Student: The target is a desulfoferrodoxin ferrous iron-binding domain-containing protein from Omnitrophica WOR_2 bacterium SM23_72: MKKLFLCLLMFSFTATALAHSPTHIEVSFNRETKILAAKIIHPVEKPSNHYIERVEIFLNGSKILRHEISRQDTENEQVVLYLIPDVKTGDELSVRAYCSITGEKEKKIKIE

The starting nanobody, numbered sequentially along its chain, is: QVQLVESGGGLVQAGDSLTLSCAASGRVENTKAMGWFRQHPGKEREFVASILRNDGSTYYADSVKGRFTISRDDVKNMVYLQMNSLKPEDTAVYYCAAKVWDPGYPSPTREYYWGQGTQVTVSS

Predicted starting complex, target first:
Amino acid sequence: MKKLFLCLLMFSFTATALAHSPTHIEVSFNRETKILAAKIIHPVEKPSNHYIERVEIFLNGSKILRHEISRQDTENEQVVLYLIPDVKTGDELSVRAYCSITGEKEKKIKIE
Amino acid sequence: QVQLVESGGGLVQAGDSLTLSCAASGRVENTKAMGWFRQHPGKEREFVASILRNDGSTYYADSVKGRFTISRDDVKNMVYLQMNSLKPEDTAVYYCAAKVWDPGYPSPTREYYWGQGTQVTVSS
């Protein structure tokens, strides 16, 4: 044997278990510019067909923005930037990102 | 508006194969993808497979990858789900679904048209 199958199967199998949801969302808010920035990590082979199709932003539990997208920036990620001028210290911002195939992910931050 | 009619469900034994069919009619040119979802008793619908209209790319839930194959016939406006190596956990109502180009009006997150569903029961 020298079971190369076992090595390949273990590596591939565990790495892709959540293949359609975004894997991670990096979120920041710039208090001077009032810009919310999100980097949505979503590895895909064909960004024109497999992409983050929708981003929703919540401020203190209320949805304030919905962004429809029809292709992904790169094979690895989608970046979004939003001006939200009425954010205050103590507010909570939430970013929800949805895959065009299936699956979603949410990241929350508290404004300090 | 797209109308979808599923067929081919039934009772089979574990290890058997079954083919589901979905006939699509109406404004099928407005669809960007067709696919299958399933609903286990007491659960929400879950994604099974989809096929994109533009280039025929296919996507599968991890639980069915390697066992199920989605395909289509654009002339007949049919979508098929070949289900091999069926397990009792595959028991569900299977729904054909069509995702449309104008999903956002008035509710962009609810962009699917659905068939009536077809029951698949896999006995041990």

Tutor: All structures and binding changes here are computed predictions, not measurements.

Student: The first candidate carries L52V in CDR2 and P108L in CDR3. Leu52 packs against the target's Asn49, and Pro108 meets its Arg66 through packing and a backbone hydrogen bond. What happens?

Tutor: It ranks lower than the start, which stays the baseline. No reliable pose emerges, so the cause is unclear.

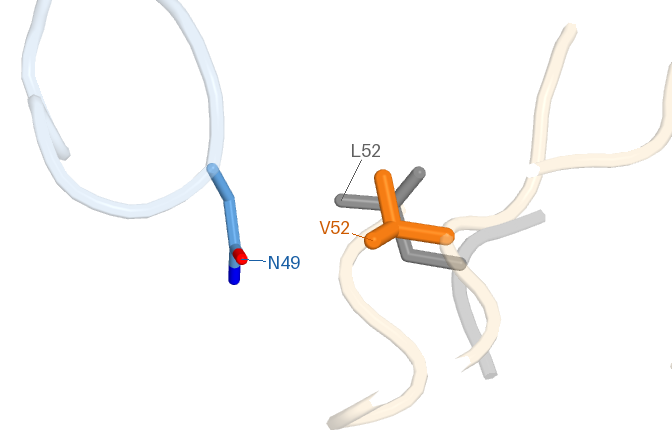
L52V beside target Asn49, with the old side chain gray, the new one orange and the target blue. In every panel, a dashed line is a polar contact in that particular model; some don't hold up in repeat predictions, and the text doesn't count them.

Student: What about L52M, N54F and T109N? Asn54, in CDR2, hydrogen-bonds to target Asn49, while Thr109 has no lasting contact.

Tutor: This ranks far lower, again without a dependable pose. Phenylalanine cannot make asparagine's side-chain hydrogen bond, which may contribute.

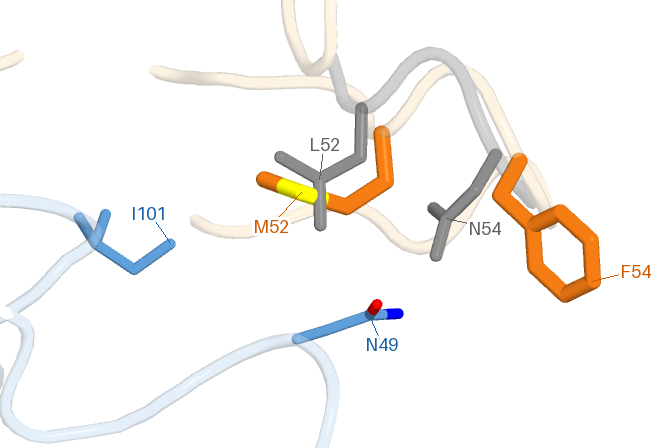
L52M and N54F with target Asn49 and Ile101.

Student: And S57D with D102R? Ser57 in CDR2 only brushes target Asn49, and Asp102 in CDR3 has no steady partner.

Tutor: The pair is predicted to bind better and becomes the baseline. Asp57 forms a salt bridge with target Lys46 and hydrogen-bonds to Asn49, while Arg102 stays unengaged. As the pose shifts, the binder's Arg110 pairs with target Glu53 and Glu68, and its Lys32 leaves Glu53. An acid beside a lysine plausibly helps, though neither mutation is isolated.

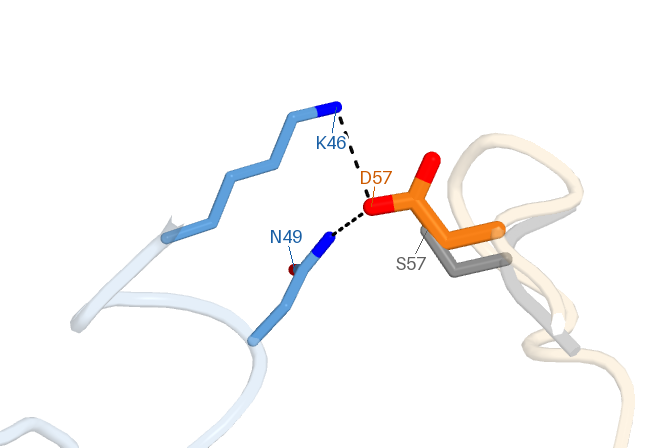
S57D with target Lys46 and Asn49.

Student: Next come M34T, N54K and P108S. Of these, only Asn54 now holds the target, at Asn49.

Tutor: They rank higher, and all are carried forward. Lys54 still bonds to target Asn49 and also reaches the backbone of Ser48, probably thanks to its length. Ser108 grazes target Arg66, and Thr34 makes no steady contact. The pose moves, returning the binder's Lys32 to target Glu53 but costing Asp55 and Arg110 their bridges to Lys46 and Glu53.

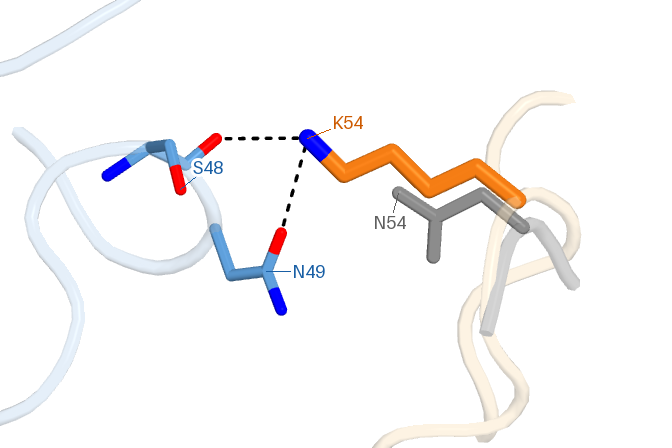
N54K with target Ser48 and Asn49.

Student: How do S50A and E111Y fare? Ser50 skims target Ile101. Glu111, in CDR3, bridges to target Arg54 but sits near the like-charged Glu53.

Tutor: Predicted binding improves, making this the baseline. Ala50 still skims target Ile101, while Tyr111 hydrogen-bonds to that residue's backbone in a shifted pose. Relieving repulsion and adding this bond may outweigh the lost salt bridge.

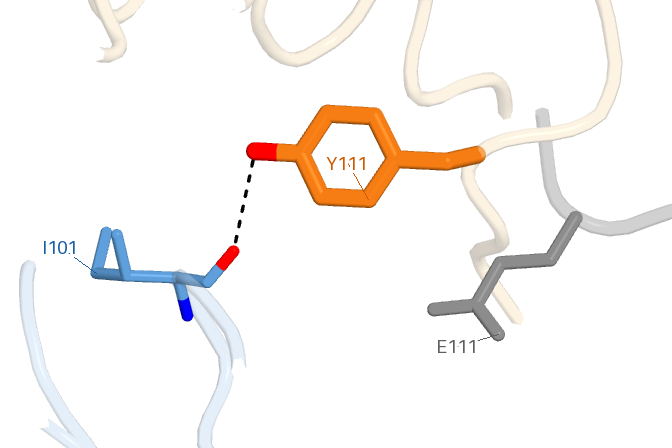
E111Y with target Ile101, the old binder overlaid on the new pose.

Student: Consider D57N, K99R and R110Q. Asp57 holds target Lys46 and Asn49. Lys99, in CDR3, bridges to target Glu53 and bonds to the Ser100 backbone. Arg110 lies against target Arg54, also near Arg66.

Tutor: The set is predicted to be severely damaging. The pose changes, and Gln110 gains bonds to target Glu53 and the Cys99 and Gly103 backbones. Arg99 keeps lysine's polar contacts, but Asn57 largely lets go. Losing that acid may matter more than glutamine's gains.

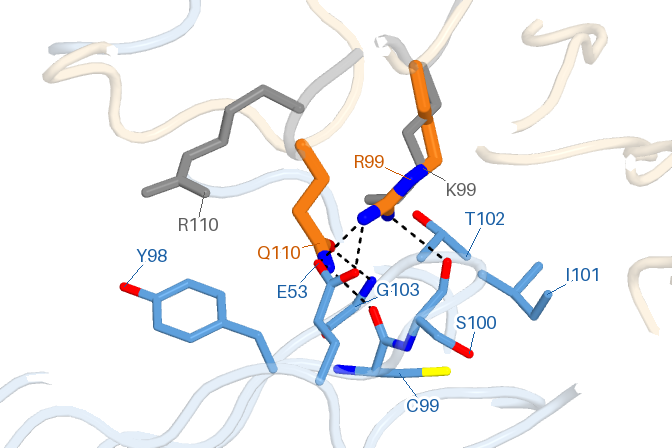
R110Q and K99R with target Glu53 and Tyr98 through Gly103, the old binder overlaid on the new pose.

Student: What of Y59F, S107G and R110E? Tyr59, in CDR2, rests on target His20, His50 and Ile101. Ser107 grazes target Glu68, and Arg110 lies against Arg54.

Tutor: They are predicted to be tolerated, with no real gain, so the baseline stands. Phe59 keeps the same packing, suggesting the ring matters more than the hydroxyl. Gly107 still grazes target Glu68, and Glu110 finds no steady partner.

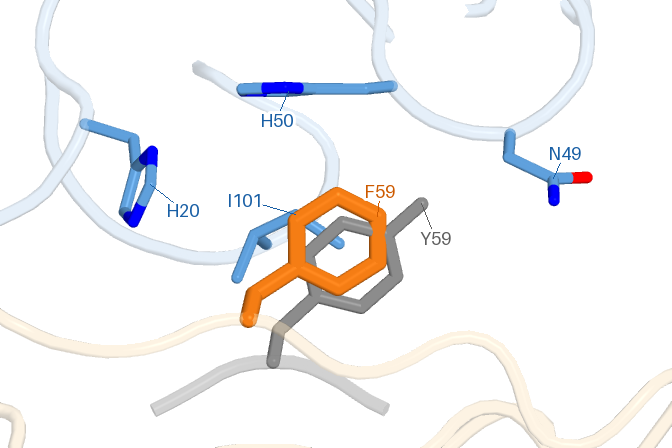
Y59F with target His20, Asn49, His50 and Ile101.

Student: Suppose we take K32A, L52Y and Y59H. Lys32, in CDR1, bonds to target Tyr51 and bridges to Glu53, while Leu52 and Tyr59 supply packing.

Tutor: That ranks far lower, with no trustworthy pose. Alanine removes a charge, tyrosine adds bulk and histidine offers a smaller, more polar ring. Any of these could be responsible.

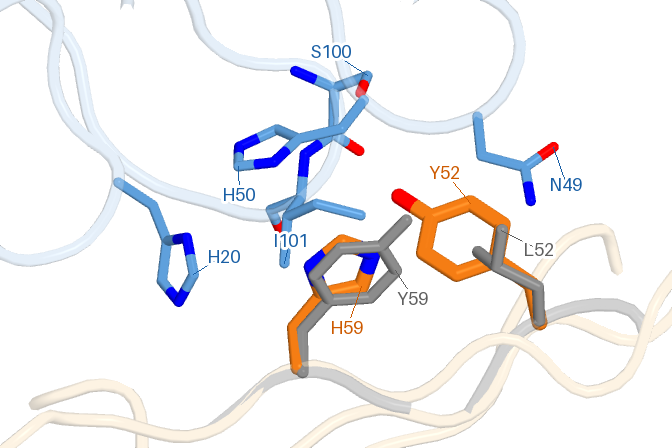
Y59H and L52Y overlaid on the earlier pose, with target His20, Asn49, His50, Ser100 and Ile101.

Student: And N30S with A33L? Neither CDR1 residue has a steady target contact.

Tutor: This is predicted to be advantageous, and both mutations join the baseline. Leu33 packs against target Ile101, a hydrophobic match that likely helps, while Ser30 stays unengaged. The binder's Ser108 also replaces Thr109 in bonding to target Glu53.

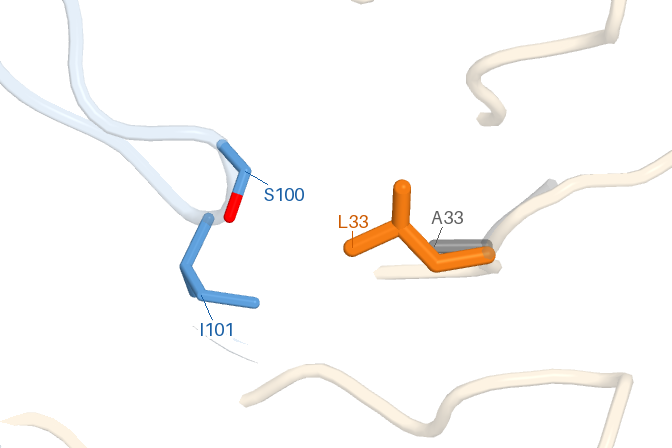
A33L with target Ser100 and Ile101.

Student: How about D57S and W101Y? Asp57 now just hydrogen-bonds to target Asn49, and Trp101 in CDR3 brushes Tyr51.

Tutor: Predicted binding is much worse. Ser57 keeps the bond, Tyr101 loses touch, and the binder's Ser107 and Ser108 release target Glu68 and Glu53. These small changes hardly explain the drop; perhaps tryptophan supports the loop's shape.

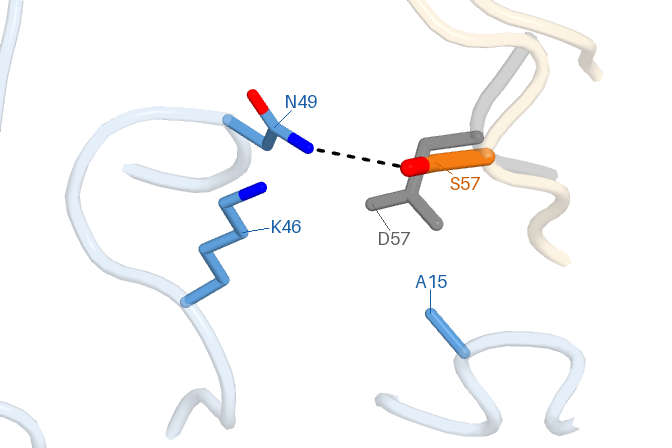
D57S with target Ala15, Lys46 and Asn49.

Student: Then take K32I, L33Y and D57L. The old residues hold target Tyr51 and Glu53, Ile101, and Asn49, respectively.

Tutor: The candidate ranks far lower. In an altered pose, Tyr33 packs against target Ile101 and bonds to its backbone, but Ile32 disengages and Leu57 merely leans on Lys46. Hydrophobic side chains at 32 and 57 cannot supply the polar bonds, a likely cost.

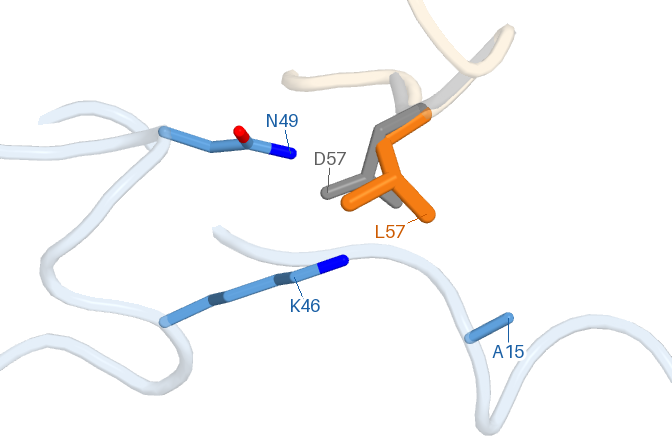
D57L with target Ala15, Lys46 and Asn49, the old binder overlaid on the new pose.

Student: What do A50V, L52T and W101Y do? Ala50 and Trp101 lightly touch target Ile101 and Tyr51, and Leu52 packs against Asn49.

Tutor: Together they are predicted to be very damaging. Val50 adds nothing evident, Tyr101 disengages, Thr52 scarcely reaches target Asn49, and the binder's Lys54 loses its bonds. Leucine may help seat CDR2, though W101Y clouds that inference.

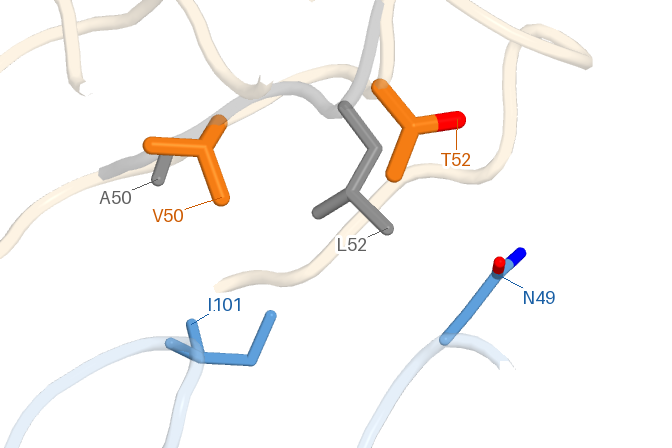
L52T and A50V with target Asn49 and Ile101.

Student: And K54L with R110P? Lys54 bonds to target Ser48 and Asn49. Arg110 now bridges to target Glu56, though near the positive Arg54 and Lys63.

Tutor: They rank lower. Leu54 has no lasting contact, and Pro110 only grazes target Glu53. Neither side chain can donate hydrogen bonds, which probably contributes.

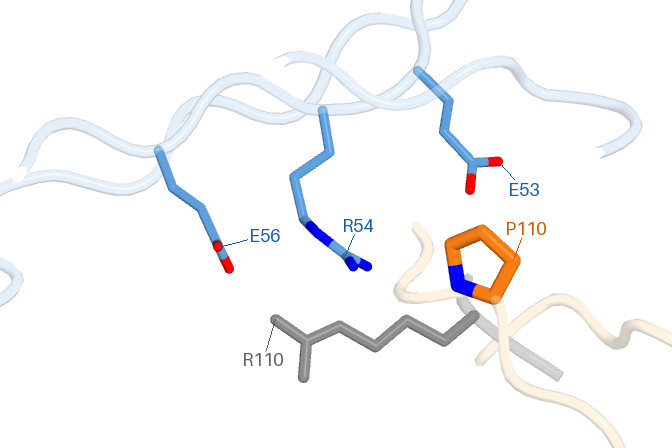
R110P with target Glu53, Arg54 and Glu56.

Student: What about L33F, Y59D and S108G? Leu33 and Tyr59 flank target Ile101, and Ser108 bonds to Glu53.

Tutor: Binding is predicted to be far worse, and no pose is convincing. Trading the ring at 59 for a small acid is a plausible cause, but not a separable one.

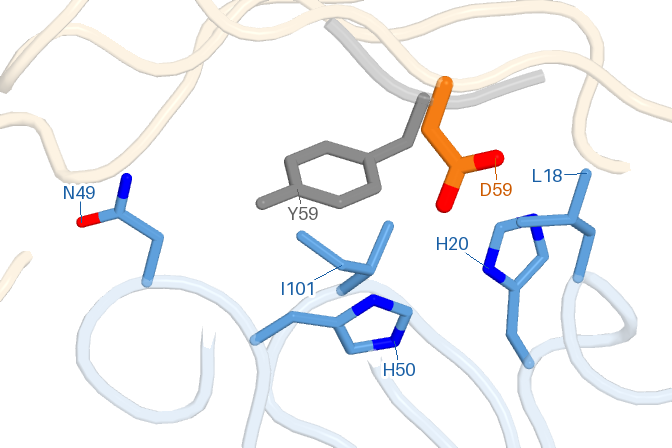
Y59D with target Leu18, His20, Asn49, His50 and Ile101.

Student: How does K54S with S107R compare? Lys54 holds target Ser48 and Asn49, and Ser107 rests against Glu68.

Tutor: It ranks below the baseline. Ser54 seems too short to bond, and Arg107 only brushes target Glu68, forming no salt bridge despite the opposite charge.

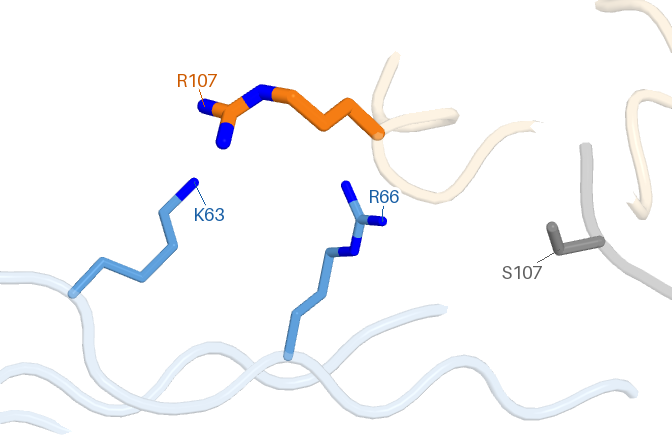
S107R with target Lys63 and Arg66, the old binder overlaid on the new pose.

Student: Consider L52V with K99V. Leu52 contacts target Asn49, and Lys99 holds Glu53 and the Ser100 backbone.

Tutor: The ranking falls sharply. Val52 still packs against target Asn49, but Val99 loses its hold and nearby CDR3 contacts rearrange. L52V cost less in its earlier pairing, on another baseline, so the missing positive charge is the likelier culprit.

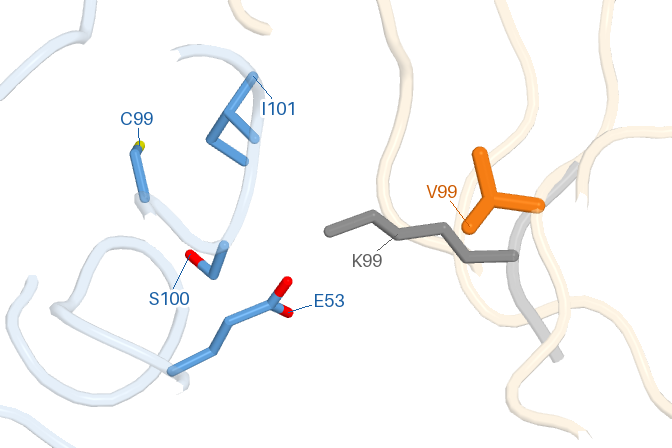
K99V with target Glu53, Cys99, Ser100 and Ile101.

Student: And D57S with R110S? Asp57 bonds to target Asn49, while Arg110 meets Arg54 and Glu56.

Tutor: This is predicted to bind worse. Ser57 keeps its bond, but Ser110 gives up the bridge to target Glu56. Every replacement of Asp57 accompanies a decline, so its charge may help even without a steady salt bridge.

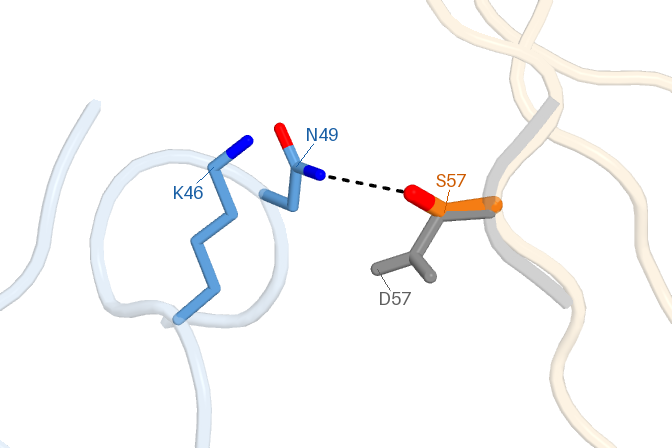
D57S with target Lys46 and Asn49.

Student: What happens with L33G, R110K and Y111F? Leu33 and Tyr111 pack against target Ile101, Tyr111 also bonds to its backbone, and Arg110 bridges to Glu56.

Tutor: It ranks far lower. The pose shifts, Gly33 and Phe111 both lose target Ile101, and Lys110 only grazes Glu53. Removing leucine's bulk and tyrosine's hydroxyl probably loosens the grip on Ile101.

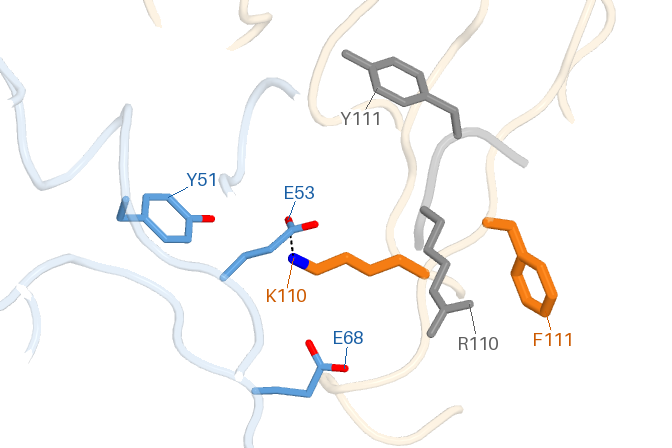
R110K and Y111F with target Tyr51, Glu53 and Glu68, the old binder overlaid on the new pose.

Student: Which design comes out best overall?

Tutor: The baseline combining N30S, A33L, M34T, S50A, N54K, S57D, D102R, P108S and E111Y. It ranks far above the start, with a confidently predicted interface.

Its sequence is: QVQLVESGGGLVQAGDSLTLSCAASGRVESTKLTGWFRQHPGKEREFVAAILRKDGDTYYADSVKGRFTISRDDVKNMVYLQMNSLKPEDTAVYYCAAKVWRPGYPSSTRYYYWGQGTQVTVSS

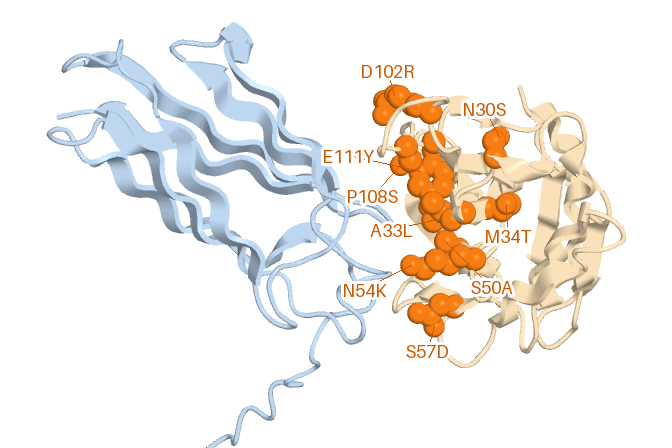
The final complex, with the target pale blue, the binder pale orange and mutated side chains as orange spheres.

Student: So what does this target want from a binder?

Tutor: The predictions favor hydrophobic packing around target Ile101, from the binder's Leu33, framework Phe47, Tyr59 and Tyr111. Phenylalanine appears acceptable at 59, whereas 111 uses its hydroxyl. Target Glu53 favors positive partners, Lys32 and Lys99, with Ser108 adding a hydrogen bond. Target Asn49 suits Leu52 packing and polar bonds from Lys54, Asp55 and Asp57.

Mutations always come in groups, so single positions remain uncertain. Still, the predictions argue against stripping charge from binder positions 32, 54, 57 or 99, putting histidine or aspartate at 59, or replacing Leu52 or Trp101.